# Side-chain replacements in a nanobody against an ABM domain-containing protein

The nanobody covers a largely helical surface of an ABM domain-containing protein from Eggerthellaceae, together with part of a neighbouring strand. This surface mixes nonpolar and charged side chains. All structures and binding effects described here are computed, not measured.

Target sequence: MIKVVANHVVLESRIDEFLEAGRQMIEASSNDVGNVHYTLNKNVQRGNEFAIIEMWESQEALAAHMESDHFKKYAPLMGSMLVEEPAIDVYEEV

Starting nanobody sequence: QVQLQESGGGLVQAGGSLRLSCAASGRTEDIFDMGWFRQAPGKEREFVAAISLRSGSTNYADSVKGRFTISRDNAKNTVYLQMNSLKPEDTAVYYCAALGFLSGGQYSAYWGQGTQVTVSS

Computed backbone of the complex, before any changes:
Amino acid sequence: MIKVVANHVVLESRIDEFLEAGRQMIEASSNDVGNVHYTLNKNVQRGNEFAIIEMWESQEALAAHMESDHFKKYAPLMGSMLVEEPAIDVYEEV
Amino acid sequence: QVQLQESGGGLVQAGGSLRLSCAASGRTEDIFDMGWFRQAPGKEREFVAAISLRSGSTNYADSVKGRFTISRDNAKNTVYLQMNSLKPEDTAVYYCAALGFLSGGQYSAYWGQGTQVTVSS
């Protein structure tokens, strides 16, 4: 079981645009083979920070997700709206 | 670590054609996807086309299907966008984008500076 936390610090002026792209990414990615969980989450203290929290059955499922049409469409768009590079951490359960 | 340089933009009449190029340099060995996005004045940046560098599979926005073709020359680390039957609504800055693998299942996205395409009626 692979867990991913992808934190995005979004440009204040681009939040609505980011959330719309994010909604479409979430909808499509939740149907990817081997996806267990895929949600977009707002930081409760910092309103311009949003984390995608993901759970995948395997590393292979995660790799396949990154080759999907929706990932290739929306990941670059979402990345273009940030203050800085996204902070992506990948975990295995212990 | 990856730099993208677009070229081939310009002014063209409706019905005409242009070919855009995007050359990748730097740490290119981990790039797994390259594509094109565009942004017209006052509009959001939108997806145009992408090609997987691992499988060669292509994906297109509905608005360009049948008119635009994306391709890659692996030896030159370059992707092309052949744009045919151009319409005034294709007028935009066209941006090259790439996705590269990092360790541990992570990725990074890279962007070029953009090239202007103007389609006159």

Numbering is sequential along each chain and follows no antibody scheme. Each variant is built on the baseline, the best design up to that point, and compared with it.

## L99P+G104P

In the binder's CDR3, L99 lies against target F71, K72 and P76, while G104 grazes target V90. Carrying L99P+G104P, the modelled complex appears far less stable than the baseline, and the variant is dropped. No reliable binding pose emerges. Proline restricts the backbone and removes its amide hydrogen, so either replacement could distort the loop.

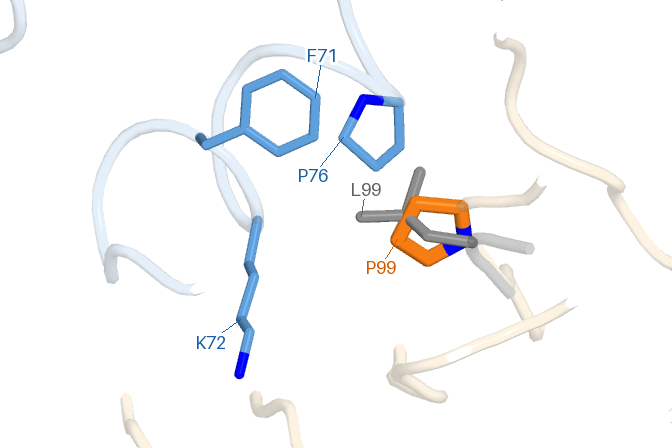
L99P is overlaid on the baseline pose near target F71, K72 and P76, with the old side chain gray, the new one orange and target residues blue. Dashes in these pictures mark polar contacts in a single prediction; a bond that most other predictions lack is treated as absent in the text.

## D33Y+S52P+A97L

Binder D33 in CDR1 forms a salt bridge with target K72, S52 in CDR2 hydrogen-bonds to target E67, and A97 in CDR3 brushes target P76. D33Y+S52P+A97L seems to diminish predicted affinity sharply and is discarded. The binder has no dependable placement. The variant removes a charge and a hydroxyl while adding bulk, and these effects cannot be separated.

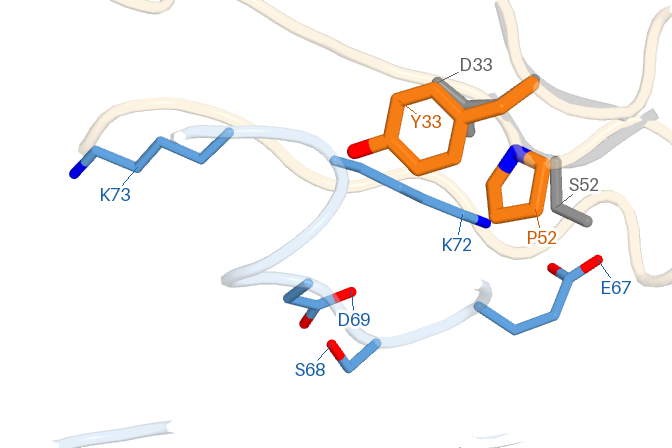
D33Y and S52P are overlaid on the baseline pose near target E67, D69 and K72.

## A109I

Binder A109 in CDR3 makes only marginal contact with target P76. With A109I in place, predicted binding is stronger, and this variant becomes the baseline. I109 rests against the P76 ring, although binder L99 loses that contact and binder F37 loses target K73. The larger hydrocarbon side chain probably covers the nonpolar proline better than a methyl group does.

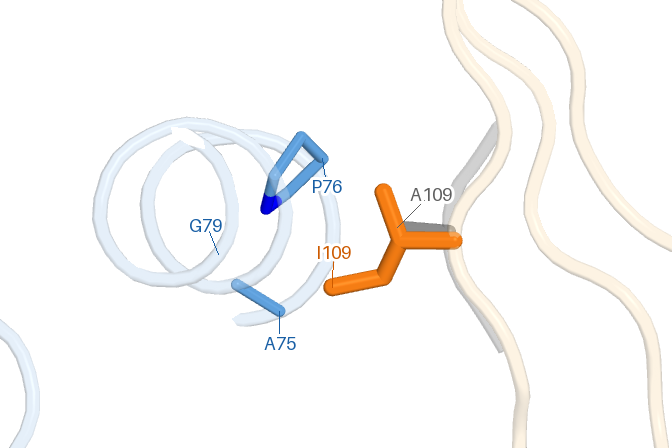
A109I is shown with target A75, P76 and G79.

## L99F

Binder L99 now contacts target F71 and K72. If L99F is introduced, the computed verdict is severe impairment, so leucine stays. No credible pose is obtained. Both side chains are hydrophobic, which suggests that the rigid ring is too large or the wrong shape for the site.

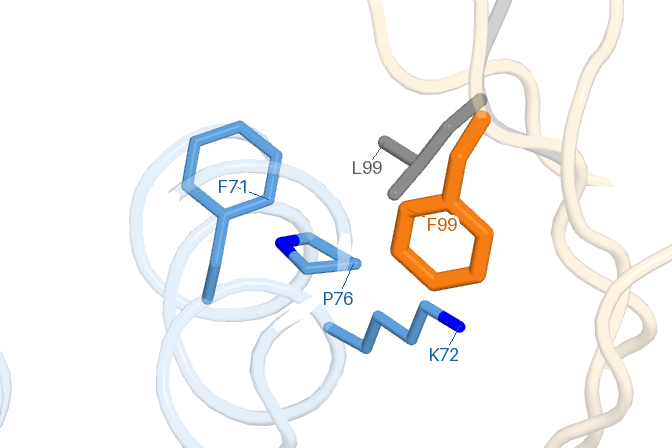
L99F is overlaid on the baseline pose beside target F71, K72 and P76.

## Q106S

Binder Q106 in CDR3 lies against target I88, in the strand, and hydrogen-bonds to its backbone. Carrying Q106S, the modelled complex appears more stable than the baseline, and the replacement is kept. S106 retains the packing but lacks the hydrogen bond, so the contacts do not explain the gain. A shorter side chain may simply be easier to accommodate.

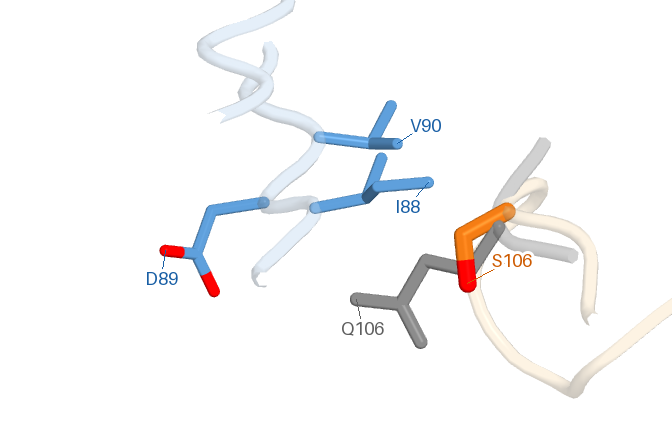
Q106S is shown with target I88, D89 and V90.

## F32M+D33F

In CDR1, binder F32 contacts target M66, and D33 pairs with target K72. F32M+D33F seems to enhance predicted affinity, and both replacements enter the baseline. M32 keeps the M66 contact, while F33 spans target F71, K72 and P76. Binder A50 also meets K72, and binder N59 gains a hydrogen bond to the target D69 backbone. Binder L99 and Y107 lose target K72 and A75, respectively. Broader nonpolar contact, including with the lysine's hydrocarbon stem, plausibly outweighs the lost salt bridge, but this variant isolates neither replacement.

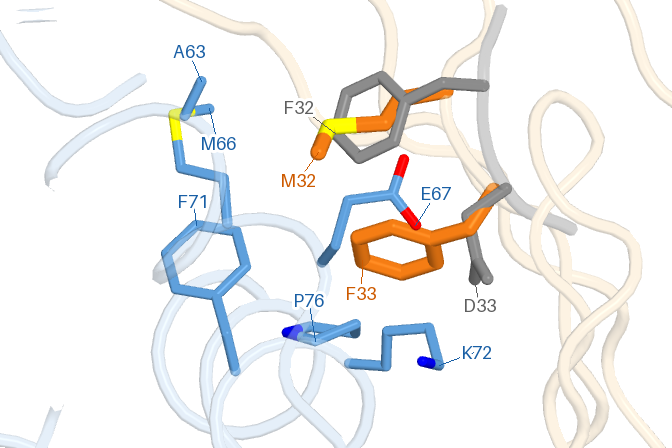
F32M and D33F are shown with target M66, F71, K72 and P76.

## F33R+L99S+F101L

Binder F33 covers target F71, K72 and P76, L99 meets target F71, and F101 in CDR3 meets target M66. With F33R+L99S+F101L in place, predicted binding is far weaker, and the baseline stands. The pose is uncertain. Arginine would put a positive charge near K72 and serine would strip nonpolar cover from F71, though no single replacement can be blamed.

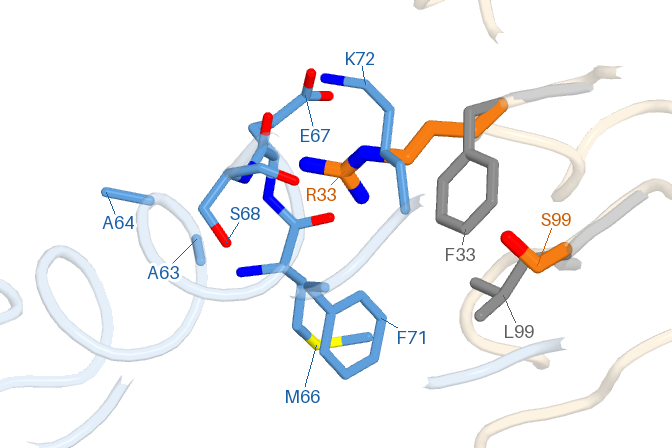
F33R and L99S are overlaid on the baseline pose near target M66, F71 and K72.

## A50Y+F101I

Binder A50 in CDR2 sits against target K72, and F101 against target M66. If A50Y+F101I is introduced, the computed verdict is a large impairment, and neither replacement is kept. No trustworthy pose results. Tyrosine may crowd a space that alanine already reaches, although the branched isoleucine could also contribute.

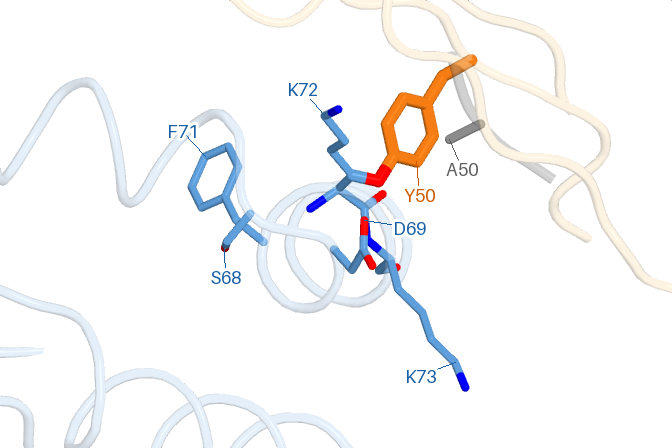
A50Y is shown with target D69, F71, K72 and K73.

## S55G+L99M

Binder S55 in CDR2 skims target E67, and L99 contacts target F71. Carrying S55G+L99M, the modelled complex appears less stable than the baseline, which is retained. G55 has no steady target contact, M99 still meets F71, and binder S57 gains a hydrogen bond to target K72. These contacts do not account for the decline; both new residues are more flexible, which may carry a cost.

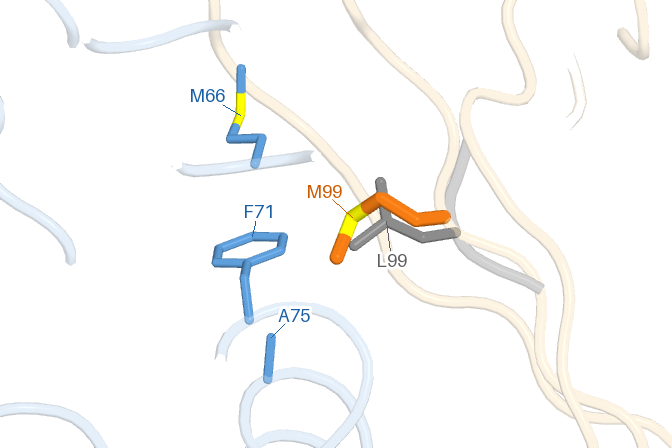
L99M is shown with target M66, F71 and A75.

## F101L+Y107W+I109M

In CDR3, binder F101 contacts target M66, Y107 bridges target M66, F71 and I88, and I109 covers target P76. F101L+Y107W+I109M seems to diminish predicted affinity greatly and is set aside. The binder cannot be placed with confidence. Tryptophan may be too large for the space between helix and strand, but it is not tested alone.

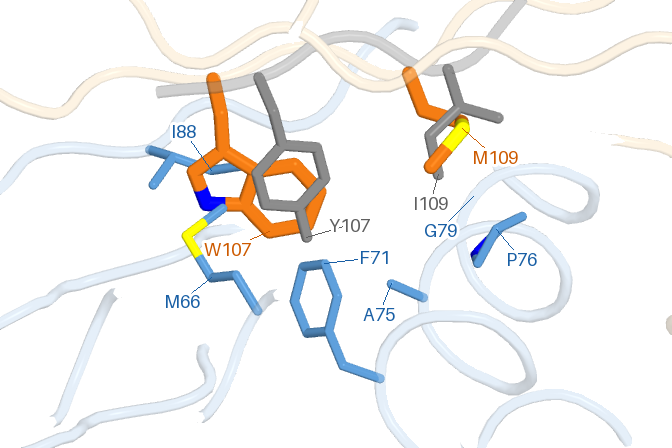
Y107W and I109M are shown with target M66, F71, P76 and I88.

## M32I

Binder M32 rests on target M66. With M32I in place, predicted binding is about the same as for the baseline, and methionine stays. I32 only brushes target M66 and E67, suggesting that close packing here contributes little.

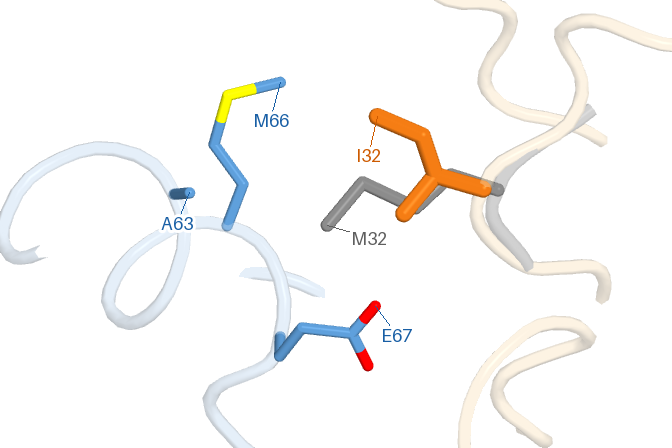
M32I is shown with target A63, M66 and E67.

## L99P

Binder L99, which contacts target F71, now becomes proline without an accompanying replacement. If L99P is introduced, the computed verdict is a major impairment, so leucine remains. P99 makes no steady target contact, and a new contact between binder S108 and target E85 does not compensate. Proline probably both uncovers F71 and alters the path of CDR3. Together with L99F, this points to a need for a particular nonpolar shape.

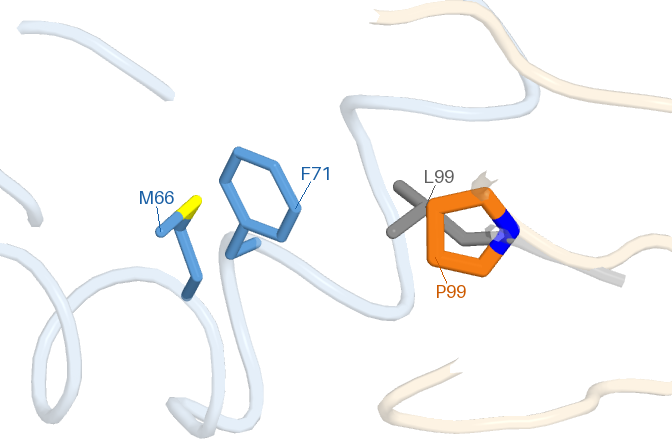
L99P is shown with target M66 and F71.

## F33I

Binder F33 lies across target F71, K72 and P76. Carrying F33I, the modelled complex appears much less stable than the baseline, and phenylalanine is retained. I33 reaches only K72. Binder L99, F101 and Y107 pick up target P76, F71 and A75, respectively, while binder M32 loses target M66. Hydrophobicity alone appears insufficient, and the ring's reach and flat face probably matter.

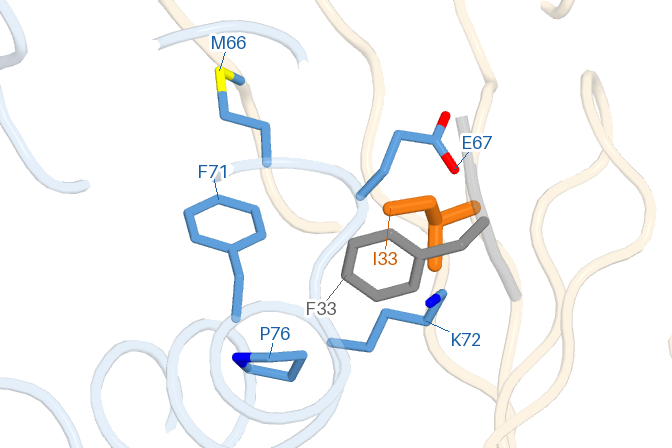
F33I is shown with target F71, K72 and P76.

## N59K

Binder N59 in CDR2 lies against target D69 and hydrogen-bonds to its backbone. N59K seems to diminish predicted affinity markedly and is not kept. No reliable pose is found. Although lysine complements the charge of D69, it probably cannot reproduce the short amide's backbone bond, and target K72 may repel it.

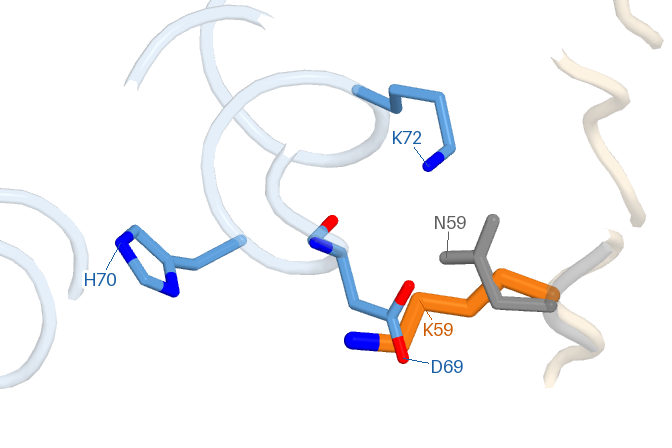
N59K is overlaid on the baseline pose near target D69, H70 and K72.

## S55A

Binder S55 has only a glancing contact with target E67. With S55A in place, predicted binding is essentially unchanged, and the baseline keeps serine. A55 touches E67 just as lightly, so the hydroxyl appears dispensable.

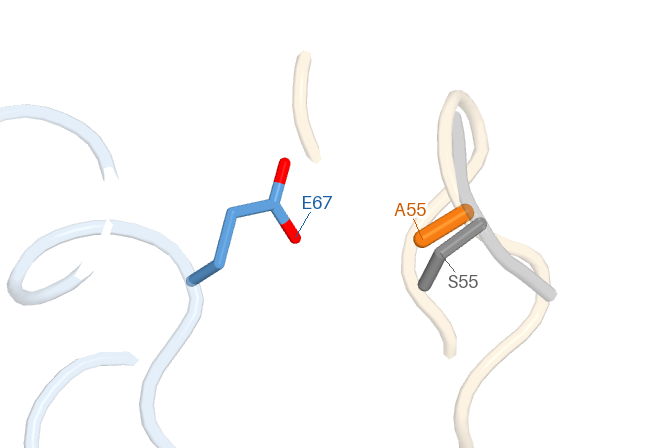
S55A is shown with target E67.

## S57D+F101L+G105L

Binder S57 in CDR2 grazes target K72; in CDR3, F101 contacts target M66 and G105 grazes target V90. If S57D+F101L+G105L is introduced, the computed verdict is improvement, and all three replacements join the baseline. L105 reaches target L62, L101 keeps M66, and binder S106 gains a hydrogen bond to the target I88 backbone. D57 remains marginal to K72. The new leucine-to-leucine contact is a plausible but unisolated source of the gain. F101L is tolerated here, suggesting that its partners caused the earlier losses.

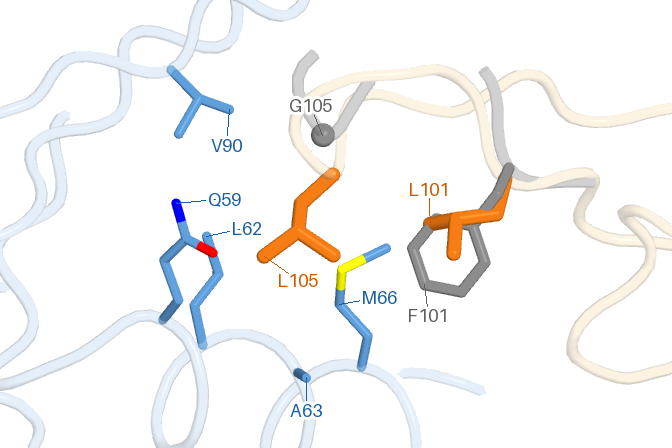
G105L and F101L are shown with target L62, M66 and V90.

## R54N+S55D+Y107K

Binder R54 in CDR2, salt-bridged to target E67 in the starting design, now only brushes it, as does S55. Binder Y107 contacts target M66, F71 and I88. Carrying R54N+S55D+Y107K, the modelled complex appears far less stable than the baseline, and the variant is dropped. Its pose is unresolved. Aspartate near E67 risks repulsion, and lysine puts a charge in a nonpolar site; either could contribute.

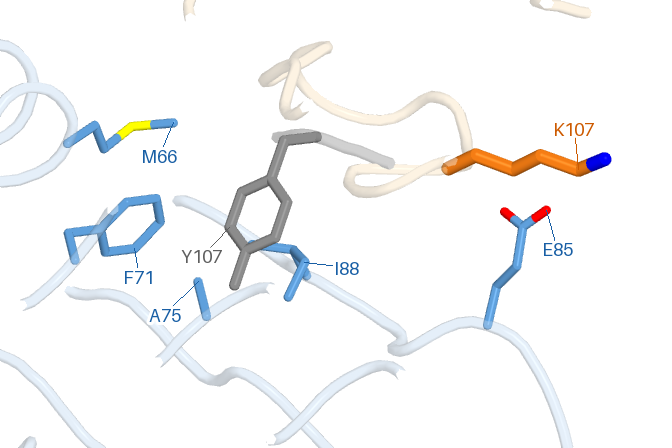
Y107K is overlaid on the baseline pose near target M66, F71 and I88.

## Final design

The best design overall carries F32M+D33F+S57D+F101L+G105L+Q106S+A109I. It has a confidently modelled interface and is predicted to bind far better than the starting nanobody.

Final sequence: QVQLQESGGGLVQAGGSLRLSCAASGRTEDIMFMGWFRQAPGKEREFVAAISLRSGDTNYADSVKGRFTISRDNAKNTVYLQMNSLKPEDTAVYYCAALGLLSGLSYSIYWGQGTQVTVSS

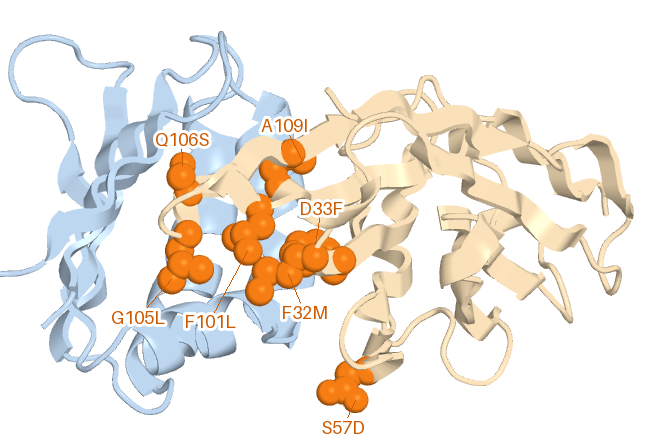
The final complex is shown with the target pale blue, the binder pale orange and side chains that differ from the start as orange spheres.

## What the predictions favor on this target

The predictions favor shape-matched nonpolar cover of target L62, M66, F71, P76 and I88. Single replacements give the clearest support to binder F33 across target F71, K72 and P76, binder L99 against F71, and binder I109 on P76. Binder Y107, L101 and L105 extend this cover, although their evidence comes from combined replacements. Binder framework residues F37, R45, F47 and W111 add contacts along target K73 to S80.

Short polar side chains suit the exposed target backbone, with binder N59 at target D69 and binder S106 at target I88. Binder S52 and S108 hydrogen-bond to target E67 and E85. Binder positions 32 and 55 tolerate the conservative single replacements tried.

The predictions disfavor proline or phenylalanine at binder position 99, isoleucine at 33 and lysine at 59. Less certainly, they argue against bulk at 50, proline at 52, arginine at 33, and tryptophan or lysine at 107.